Researcher: The target is anaphase-promoting complex subunit 7 from Salmonidae, possibly just one domain, and the binder is an antibody Fv.

Target sequence: MNVIDHVRDMAAAGLHSNVRIMSGLLLTMSNNNPELFSPSQKYQLLVYHADAIFHDKEYRNAACKYNMGTAAEESSQQNF

Starting design: VH: EVQLQQSGPVLVKPGASVKISCKASGYTIANHAMHWVRQSNGKSLEWIGRIVALFGLISYKHNFKDKASLTVDKSSSTAYMELHSLTSEDSAVYYCARGQYYYWGQGTTLTVSS VL: QAVVTQESALTTSPGETVTLTCRSSTGALTPLTYPNWVQEKPDHLFTGLIAGTSRRLPGVPARFSGSLIGDKAALTITGAQTEDEAIYFCALEYGDITVFGGGTKLTVL

Predicted complex (target, then binder):
């Protein structure tokens, strides 16, 4: 099983922070050593990375909104 | 200094399999792509496949998918290409090349003859 | 399926500028096609010159440059020298596979 399969499996499991960290590291390695990933593989990593950032930002936004909506009201709750 | 040393010439009969080696020195073999390329008729190059052992990434050109098998032995710093079901059309000089094709092995001549 | 096409032969003279081209049957090239240029000198002496359209590999003389021109990848030799007489291959990336062109024999007279 190759490293992109591992990223795929983490994404399918909803592990967005792990996907963000791992795909980000792999993209940095690709930029430093372009031979490591084909253009197709680099594209797949870019998509996983962007998707993970989107989900991670929505989680942080939901948590931030919950903390700001303190004593007087119930939070607008968000699914994870 | 980076060097790629390939195994010597091979003469085999049709239907045989052969394993060609490419020993890398001067760098960590798993951390770079290793390409395999063949040259037929003294001019044309055909890309066969690539392996990046660090990440378990292996790619083959479609027509070589059932013909070639690429592996890396990290402990011996050696890349291998096994070629299966050989025919006379597989007679060529086979090269390993690192990464962006800057470093090449010296070539391994394969002759498939009855 | 993709066919990579190069001039079969070109002739130039010392001091002249010559441009070798590399075309894809699938259409215009982009940086994602990641053109590489490889030189073969006599007795199968291969070395890479240019990676990723225009990046000159270590030790490659400055007279060699790579670019995209129109729908093609180009290798330009500005001020060709007699030792530049060689066969030049381009390689293009298509997804996760590579396709080499047929090679251009450059003669420097």
């Amino acid at each position: 099983m190759n490293v992109i399969d591992h990223v795929r499996d983490m994404a399918a499991a909803g592990l967005h922070s792990n996907v963000r960290i791992m795909s980000g590291l792999l993209l940095t390695m690709s930029n430093n050593n372009p031979e490591l990933f084909s253009p197709s593989q680099k594209y797949q990593l870019l998509v996983y990375h962007a998707d993970a950032i989107f989900h991670d930002k929505e989680y942080r936004n939901a948590a931030c909104k919950y903390n700001m909506g303190t004593a007087a009201e119930e939070s607008s709750q968000q699914n994870f | 200094e980076v060097q790629l040393q390939q195994s010597g010439p091979v003469l085999v009969k049709p239907g045989a399999s052969v394993k060609i080696s490419c020993k890398a020195s001067g760098y960590t073999i798993a951390n770079h792509a290793m390409h395999w390329v063949r040259q037929s008729n003294g001019k044309s190059l055909e890309w066969i496949g690539r392996i990046v052992a660090l990440f378990g990434l292996i790619s083959y050109k479609h027509n070589f998918k059932d013909k070639a098998s690429l592996t890396v032995d990290k402990s011996s710093s050696t890349a291998y290409m096994e070629l299966h079901s050989l025919t006379s059309e597989d007679s060529a000089v086979y090269y390993c090349a690192r990464g962006q094709y800057y470093y090449w092995g010296q070539g391994t001549t394969l002759t498939v003859s009855s | 399926q993709a066919v990579v096409t190069q001039e079969s032969a070109l002739t130039t003279s010392p001091g002249e500028t010559v441009t070798l081209t590399c075309r894809s049957s699938t259409g215009a090239l982009t940086p994602l096609t990641y053109p590489n240029w490889v030189q073969e000198k006599p007795d199968h002496l291969f070395t890479g010159l240019i990676a990723g359209t225009s990046r000159r590999l270590p030790g490659v003389p400055a007279r060699f440059s790579g670019s995209l021109i129109g729908d093609k990848a180009a290798l330009t030799i500005t001020g060709a020298q007699t030792e530049d007489e060689a066969i030049y291959f381009c390689a293009l990336e298509y997804g996760d596979i590579t396709v080499f062109g047929g090679g251009t024999k450059l003669t420097v007279l």

Where is the site?

Modeller: It covers the target's N-terminus and a helix-and-loop stretch around Pro34 to Gln41. Numbering is sequential along each chain, not by an antibody scheme. All structures and outcomes here come from computation, not experiment.

Researcher: What do heavy-chain Leu54Ile and Phe55Trp do?

Modeller: The design is predicted to bind far worse, with no reliable pose. In CDR-H2, Leu54 only grazes target Met29, but Phe55 nestles among target Val3, Leu26, Met29, Leu36 and Phe37 and forms a backbone hydrogen bond with Val3. Tryptophan may be too large for this hydrophobic patch.

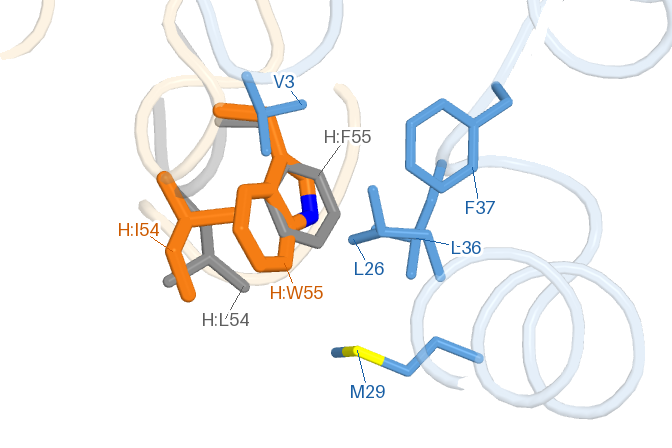
Heavy-chain Phe55Trp and Leu54Ile overlaid on the earlier pose near target Val3, Leu26, Met29, Leu36 and Phe37, with old side chains gray, new ones orange and target residues blue. The close-ups each come from a single predicted structure, whose polar contacts are dashed; the discussion ignores those that don't recur across predictions.

Researcher: And heavy-chain His32Tyr with Ala53Gln?

Modeller: This scores below the starting design, and its placement is uncertain. His32 in CDR-H1 hydrogen-bonds to target Glu35, while Ala53 has no steady contact. The longer tyrosine might not reproduce that bond.

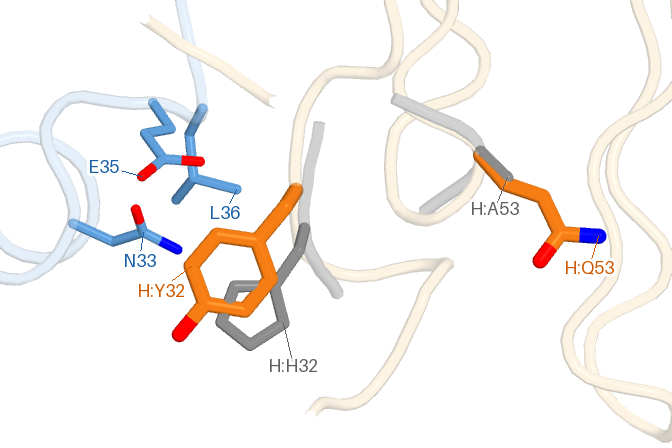
Heavy-chain His32Tyr and Ala53Gln near target Asn33, Glu35 and Leu36.

Researcher: How about heavy-chain Phe55Tyr and Leu57Ile?

Modeller: The pair is predicted to be very harmful, leaving no dependable pose. Leu57 lies against target Asn2, Ile4, Phe37 and Gln41. Isoleucine branches nearer the backbone and may fit poorly, while tyrosine would bring a hydroxyl into Phe55's greasy surroundings.

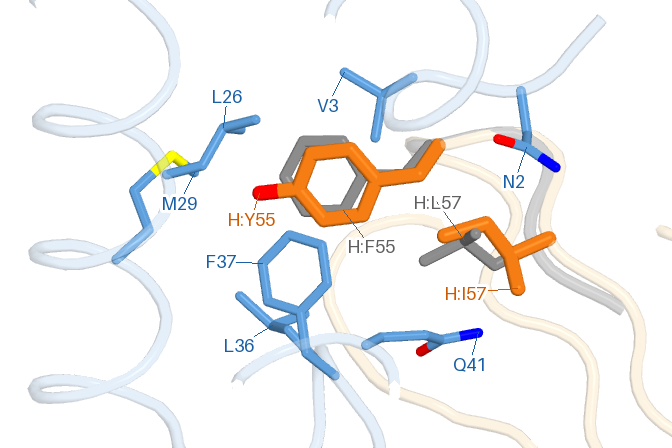
Heavy-chain Phe55Tyr and Leu57Ile overlaid on the earlier pose near target Asn2, Val3, Leu36 and Phe37.

Researcher: What of heavy-chain Arg50Ser with light-chain Leu32Asp?

Modeller: It is far inferior by the score, without a credible pose. Arg50 only brushes target Ser38, and Leu32 target Pro39, so the contacts explain little. The starting design remains the working design.

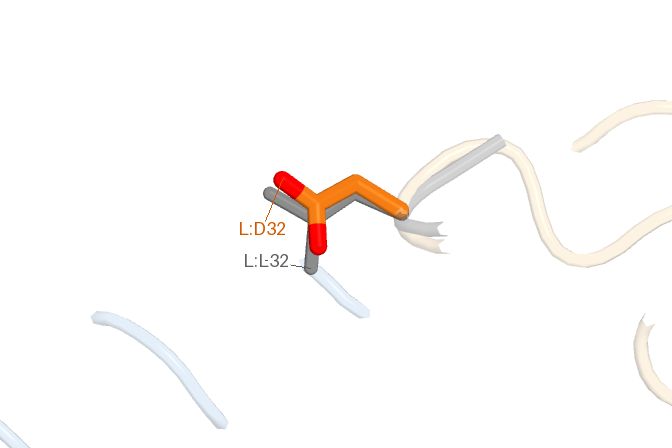
Light-chain Leu32Asp overlaid on the earlier pose, with no target residue near enough to draw.

Researcher: And heavy-chain Gln100Thr with light-chain Tyr34Arg?

Modeller: This is predicted to bind far better and becomes the working design. Tyr34 in CDR-L1 rested on target Pro34. Arg34 instead hydrogen-bonds to the backbone of target Pro34 and Phe37 and leans on Pro39, plausibly because its long, donor-rich side chain suits exposed carbonyls. In CDR-H3, Thr100 sits against target Glu35, which Gln100 hardly reached.

Elsewhere, light-chain Leu32 meets target Tyr43 and light-chain Asp96 hydrogen-bonds to target Ser38, while heavy-chain His32 stops packing against target Glu35. The two replacements' shares can't be separated.

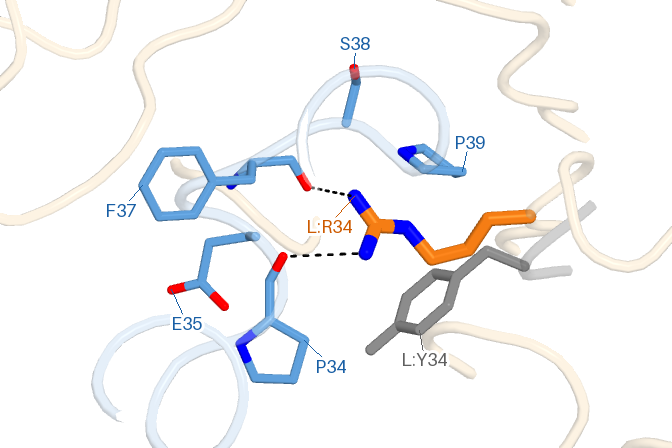
Light-chain Tyr34Arg near target Pro34, Glu35, Phe37, Ser38 and Pro39.

Researcher: What happens with heavy-chain Leu57Ile and light-chain Arg34Asn?

Modeller: The design scores far below the working design and has no trustworthy pose. Asparagine is probably too short for Arg34's bonds to the target backbone, and isoleucine may again disturb Leu57's packing.

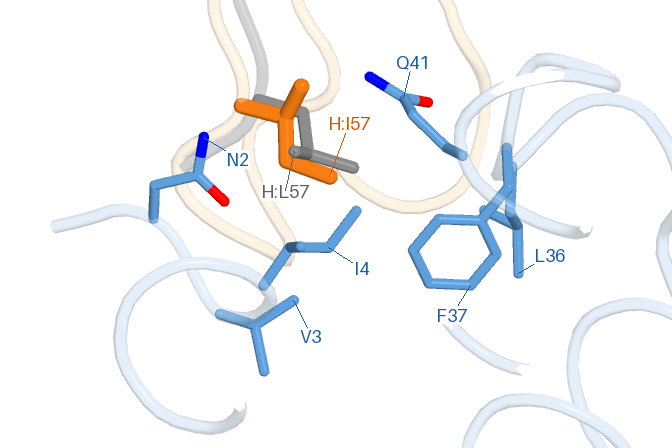
Heavy-chain Leu57Ile near target Asn2, Ile4, Phe37 and Gln41.

Researcher: How do heavy-chain Gly56Arg and light-chain Pro31Tyr fare?

Modeller: Together they are predicted to be helpful, and both carry forward. Gly56 scarcely reached target Asn2, whereas Arg56 lies against it. Pro31 had no steady contact, but Tyr31 settles against target Tyr43. Larger side chains seem to extend the interface at both edges.

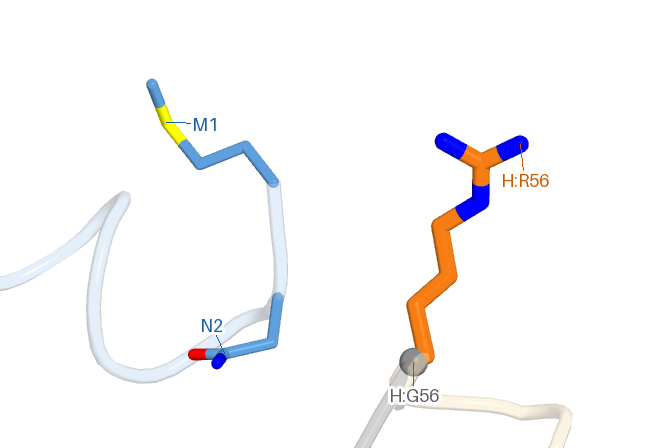
Heavy-chain Gly56Arg near target Met1 and Asn2.

Researcher: And light-chain Tyr31Phe with Leu32Phe?

Modeller: That is inferior by the score. Both positions touch target Tyr43 before and after, so the contacts don't reveal why. The lost hydroxyl or crowding by a second ring could matter.

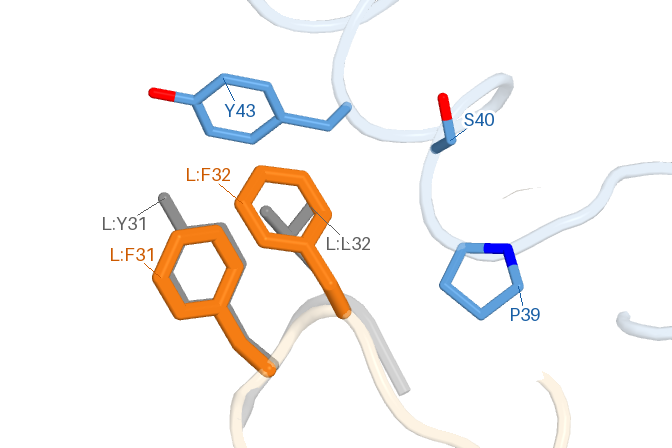
Light-chain Tyr31Phe and Leu32Phe near target Pro39, Ser40 and Tyr43.

Researcher: What about heavy-chain Leu54Pro and light-chain Asp96Ser?

Modeller: The design is predicted to bind much worse, with its position unresolved. Asp96 in CDR-L3 hydrogen-bonds to target Ser38, and the shorter, neutral serine may not manage that. Leu54 only skims target Met29, but proline could distort the loop beside heavy-chain Phe55.

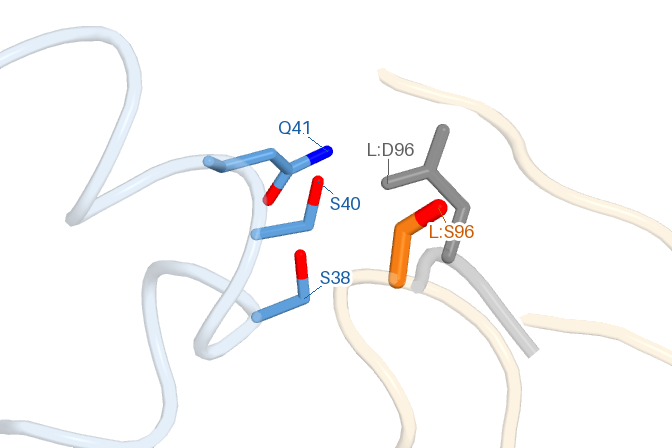
Light-chain Asp96Ser overlaid on the earlier pose near target Ser38, Ser40 and Gln41.

Researcher: And light-chain Leu32Phe with Asp96Gln?

Modeller: It scores far below the working design, and no convincing pose emerges. Phenylalanine may be bulky for Leu32's place against target Tyr43. Glutamine can hydrogen-bond, but lacks the charge and short reach that Asp96 offers target Ser38.

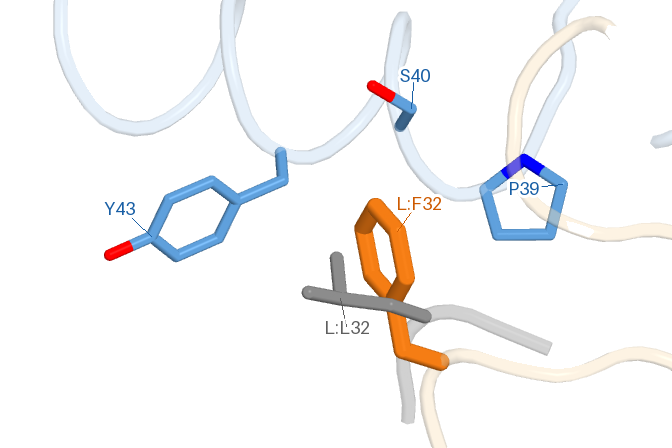
Light-chain Leu32Phe overlaid on the earlier pose near target Pro39, Ser40 and Tyr43.

Researcher: How about light-chain Arg55Leu and Asp96Tyr?

Modeller: These are predicted to be strongly harmful, with no reliable pose. Arg55 in CDR-L2 forms a salt bridge with target Glu35, which leucine cannot do. Tyrosine also puts a large ring where the compact carboxylate meets target Ser38.

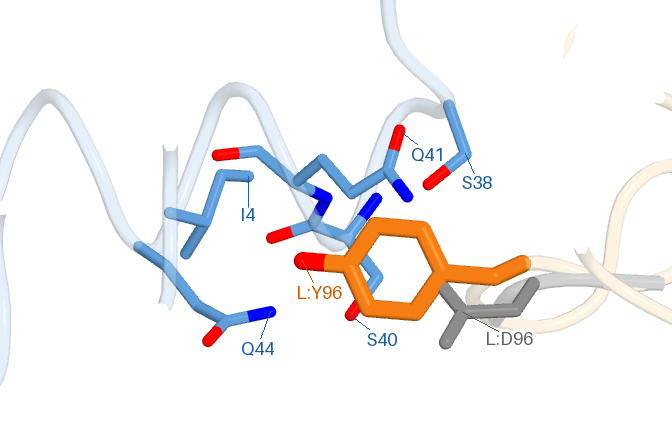
Light-chain Asp96Tyr overlaid on the earlier pose near target Ser38, Ser40, Gln41 and Gln44.

Researcher: What do heavy-chain Leu57Thr and Gly99Asn give?

Modeller: A design far inferior by the score, whose docking is uncertain. Threonine offers less hydrophobic surface than leucine to target Ile4 and Phe37. Gly99 just grazes target Glu35, and a side chain there might crowd CDR-H3.

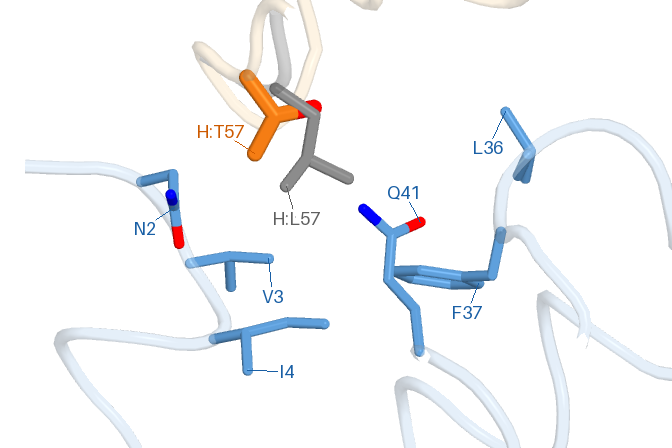
Heavy-chain Leu57Thr overlaid on the earlier pose near target Asn2, Ile4, Phe37 and Gln41.

Researcher: And heavy-chain Asn31Val with Leu57Lys?

Modeller: Predicted to bind far worse, this design also lacks a settled pose. Asn31 has only faint contact with target Asn33 and Leu36. Lysine seems the likelier problem, bringing charge to Leu57's partly hydrophobic seat.

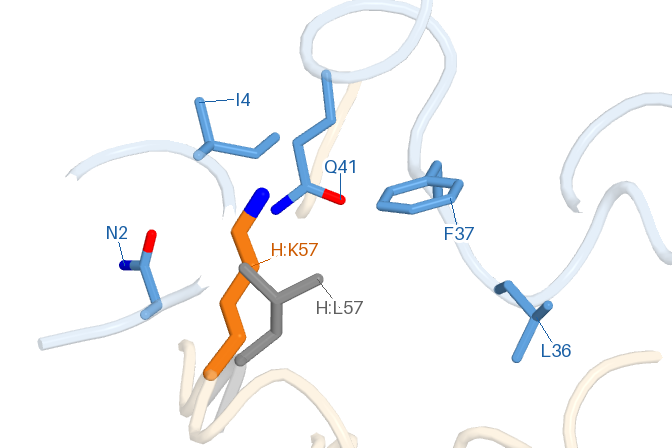
Heavy-chain Leu57Lys overlaid on the earlier pose near target Asn2, Ile4, Phe37 and Gln41.

Researcher: What of heavy-chain Leu57Val and light-chain Gly95Tyr?

Modeller: They score far below the working design, with no dependable pose. Valine is hydrophobic but may fall short of Leu57's reach toward target Phe37. Gly95 hydrogen-bonds through its backbone to target Ser38, a close approach that tyrosine could obstruct.

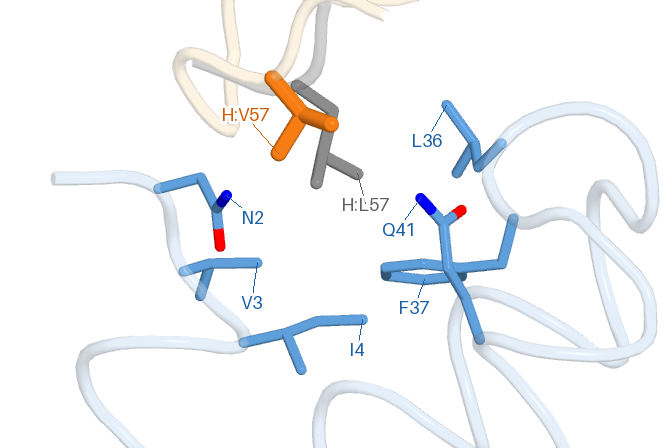
Heavy-chain Leu57Val overlaid on the earlier pose near target Asn2, Ile4, Phe37 and Gln41.

Researcher: And heavy-chain Gly99Ala with light-chain Glu93Gln?

Modeller: The pair is predicted to be very harmful, and the pose becomes unreliable. Gly99 is marginally near target Glu35, and Glu93 rests on target Pro39. These contacts hardly explain so large a drop, though glycine's flexibility or glutamate's charge may support the loops.

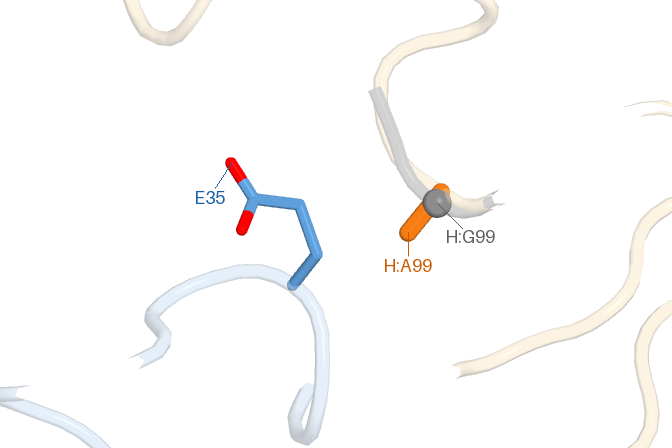
Heavy-chain Gly99Ala overlaid on the earlier pose near target Glu35.

Researcher: How do heavy-chain His32Arg and light-chain Tyr94Ile fare?

Modeller: This design is superior by the score, and both replacements are kept. Arg32, like His32, only brushes target Asn33 and Leu36, and neither residue at light-chain 94 makes steady contact. However, light-chain Gly95 gains a backbone-to-backbone hydrogen bond with target Ser40, and light-chain Asp96 bonds to target Gln41. The benefit may be indirect, through a shift in CDR-L3.

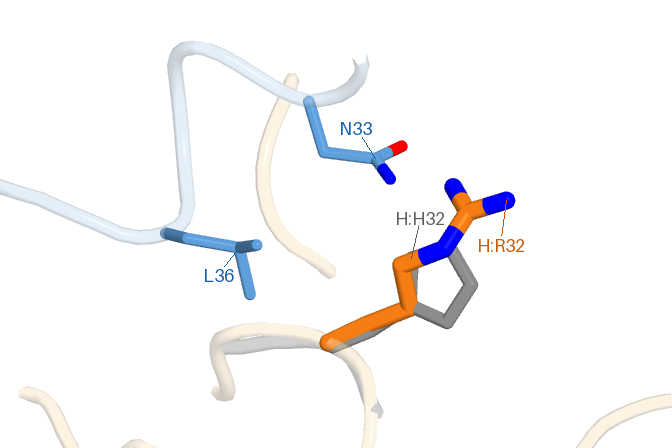
Heavy-chain His32Arg near target Asn33 and Leu36.

Researcher: Which design is best overall?

Modeller: That last one, which has a confidently modelled interface and is predicted to bind far better than the start. It carries heavy-chain His32Arg, Gly56Arg and Gln100Thr, and light-chain Pro31Tyr, Tyr34Arg and Tyr94Ile.

Final design: VH: EVQLQQSGPVLVKPGASVKISCKASGYTIANRAMHWVRQSNGKSLEWIGRIVALFRLISYKHNFKDKASLTVDKSSSTAYMELHSLTSEDSAVYYCARGTYYYWGQGTTLTVSS VL: QAVVTQESALTTSPGETVTLTCRSSTGALTYLTRPNWVQEKPDHLFTGLIAGTSRRLPGVPARFSGSLIGDKAALTITGAQTEDEAIYFCALEIGDITVFGGGTKLTVL

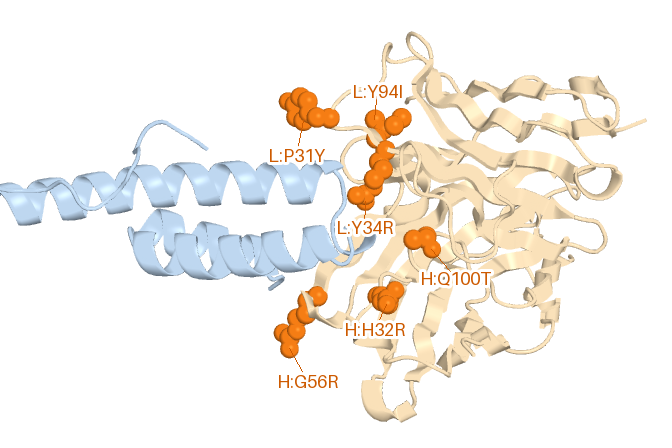
The whole final complex, with the target pale blue, the binder pale orange and side chains differing from the start as orange spheres.

Researcher: So what does this target want from a binder?

Modeller: The predictions favor hydrophobic packing beside a polar network. Heavy-chain Phe55 covers the target's patch of Val3, Leu26, Met29, Leu36 and Phe37, flanked by heavy-chain Val52 and Leu57. Light-chain Arg34 and heavy-chain Arg50 supply long hydrogen-bond donors to the target backbone between Pro34 and Phe37. Light-chain Arg55 pairs with target Glu35, while compact light-chain Gly95 and Asp96 bond to target Ser38, Ser40 and Gln41. At the edges, light-chain Tyr31 and Leu32 meet target Tyr43, and heavy-chain Arg56 meets target Asn2.

Since replacements came in pairs, single-position lessons are inferences. Still, the predictions favor keeping those arginines, light-chain Asp96 and Glu93, and the glycines at heavy-chain 99 and light-chain 95. They argue against a larger or more polar ring at heavy-chain 55, phenylalanine at light-chain 32, and beta-branched or charged residues at heavy-chain 57.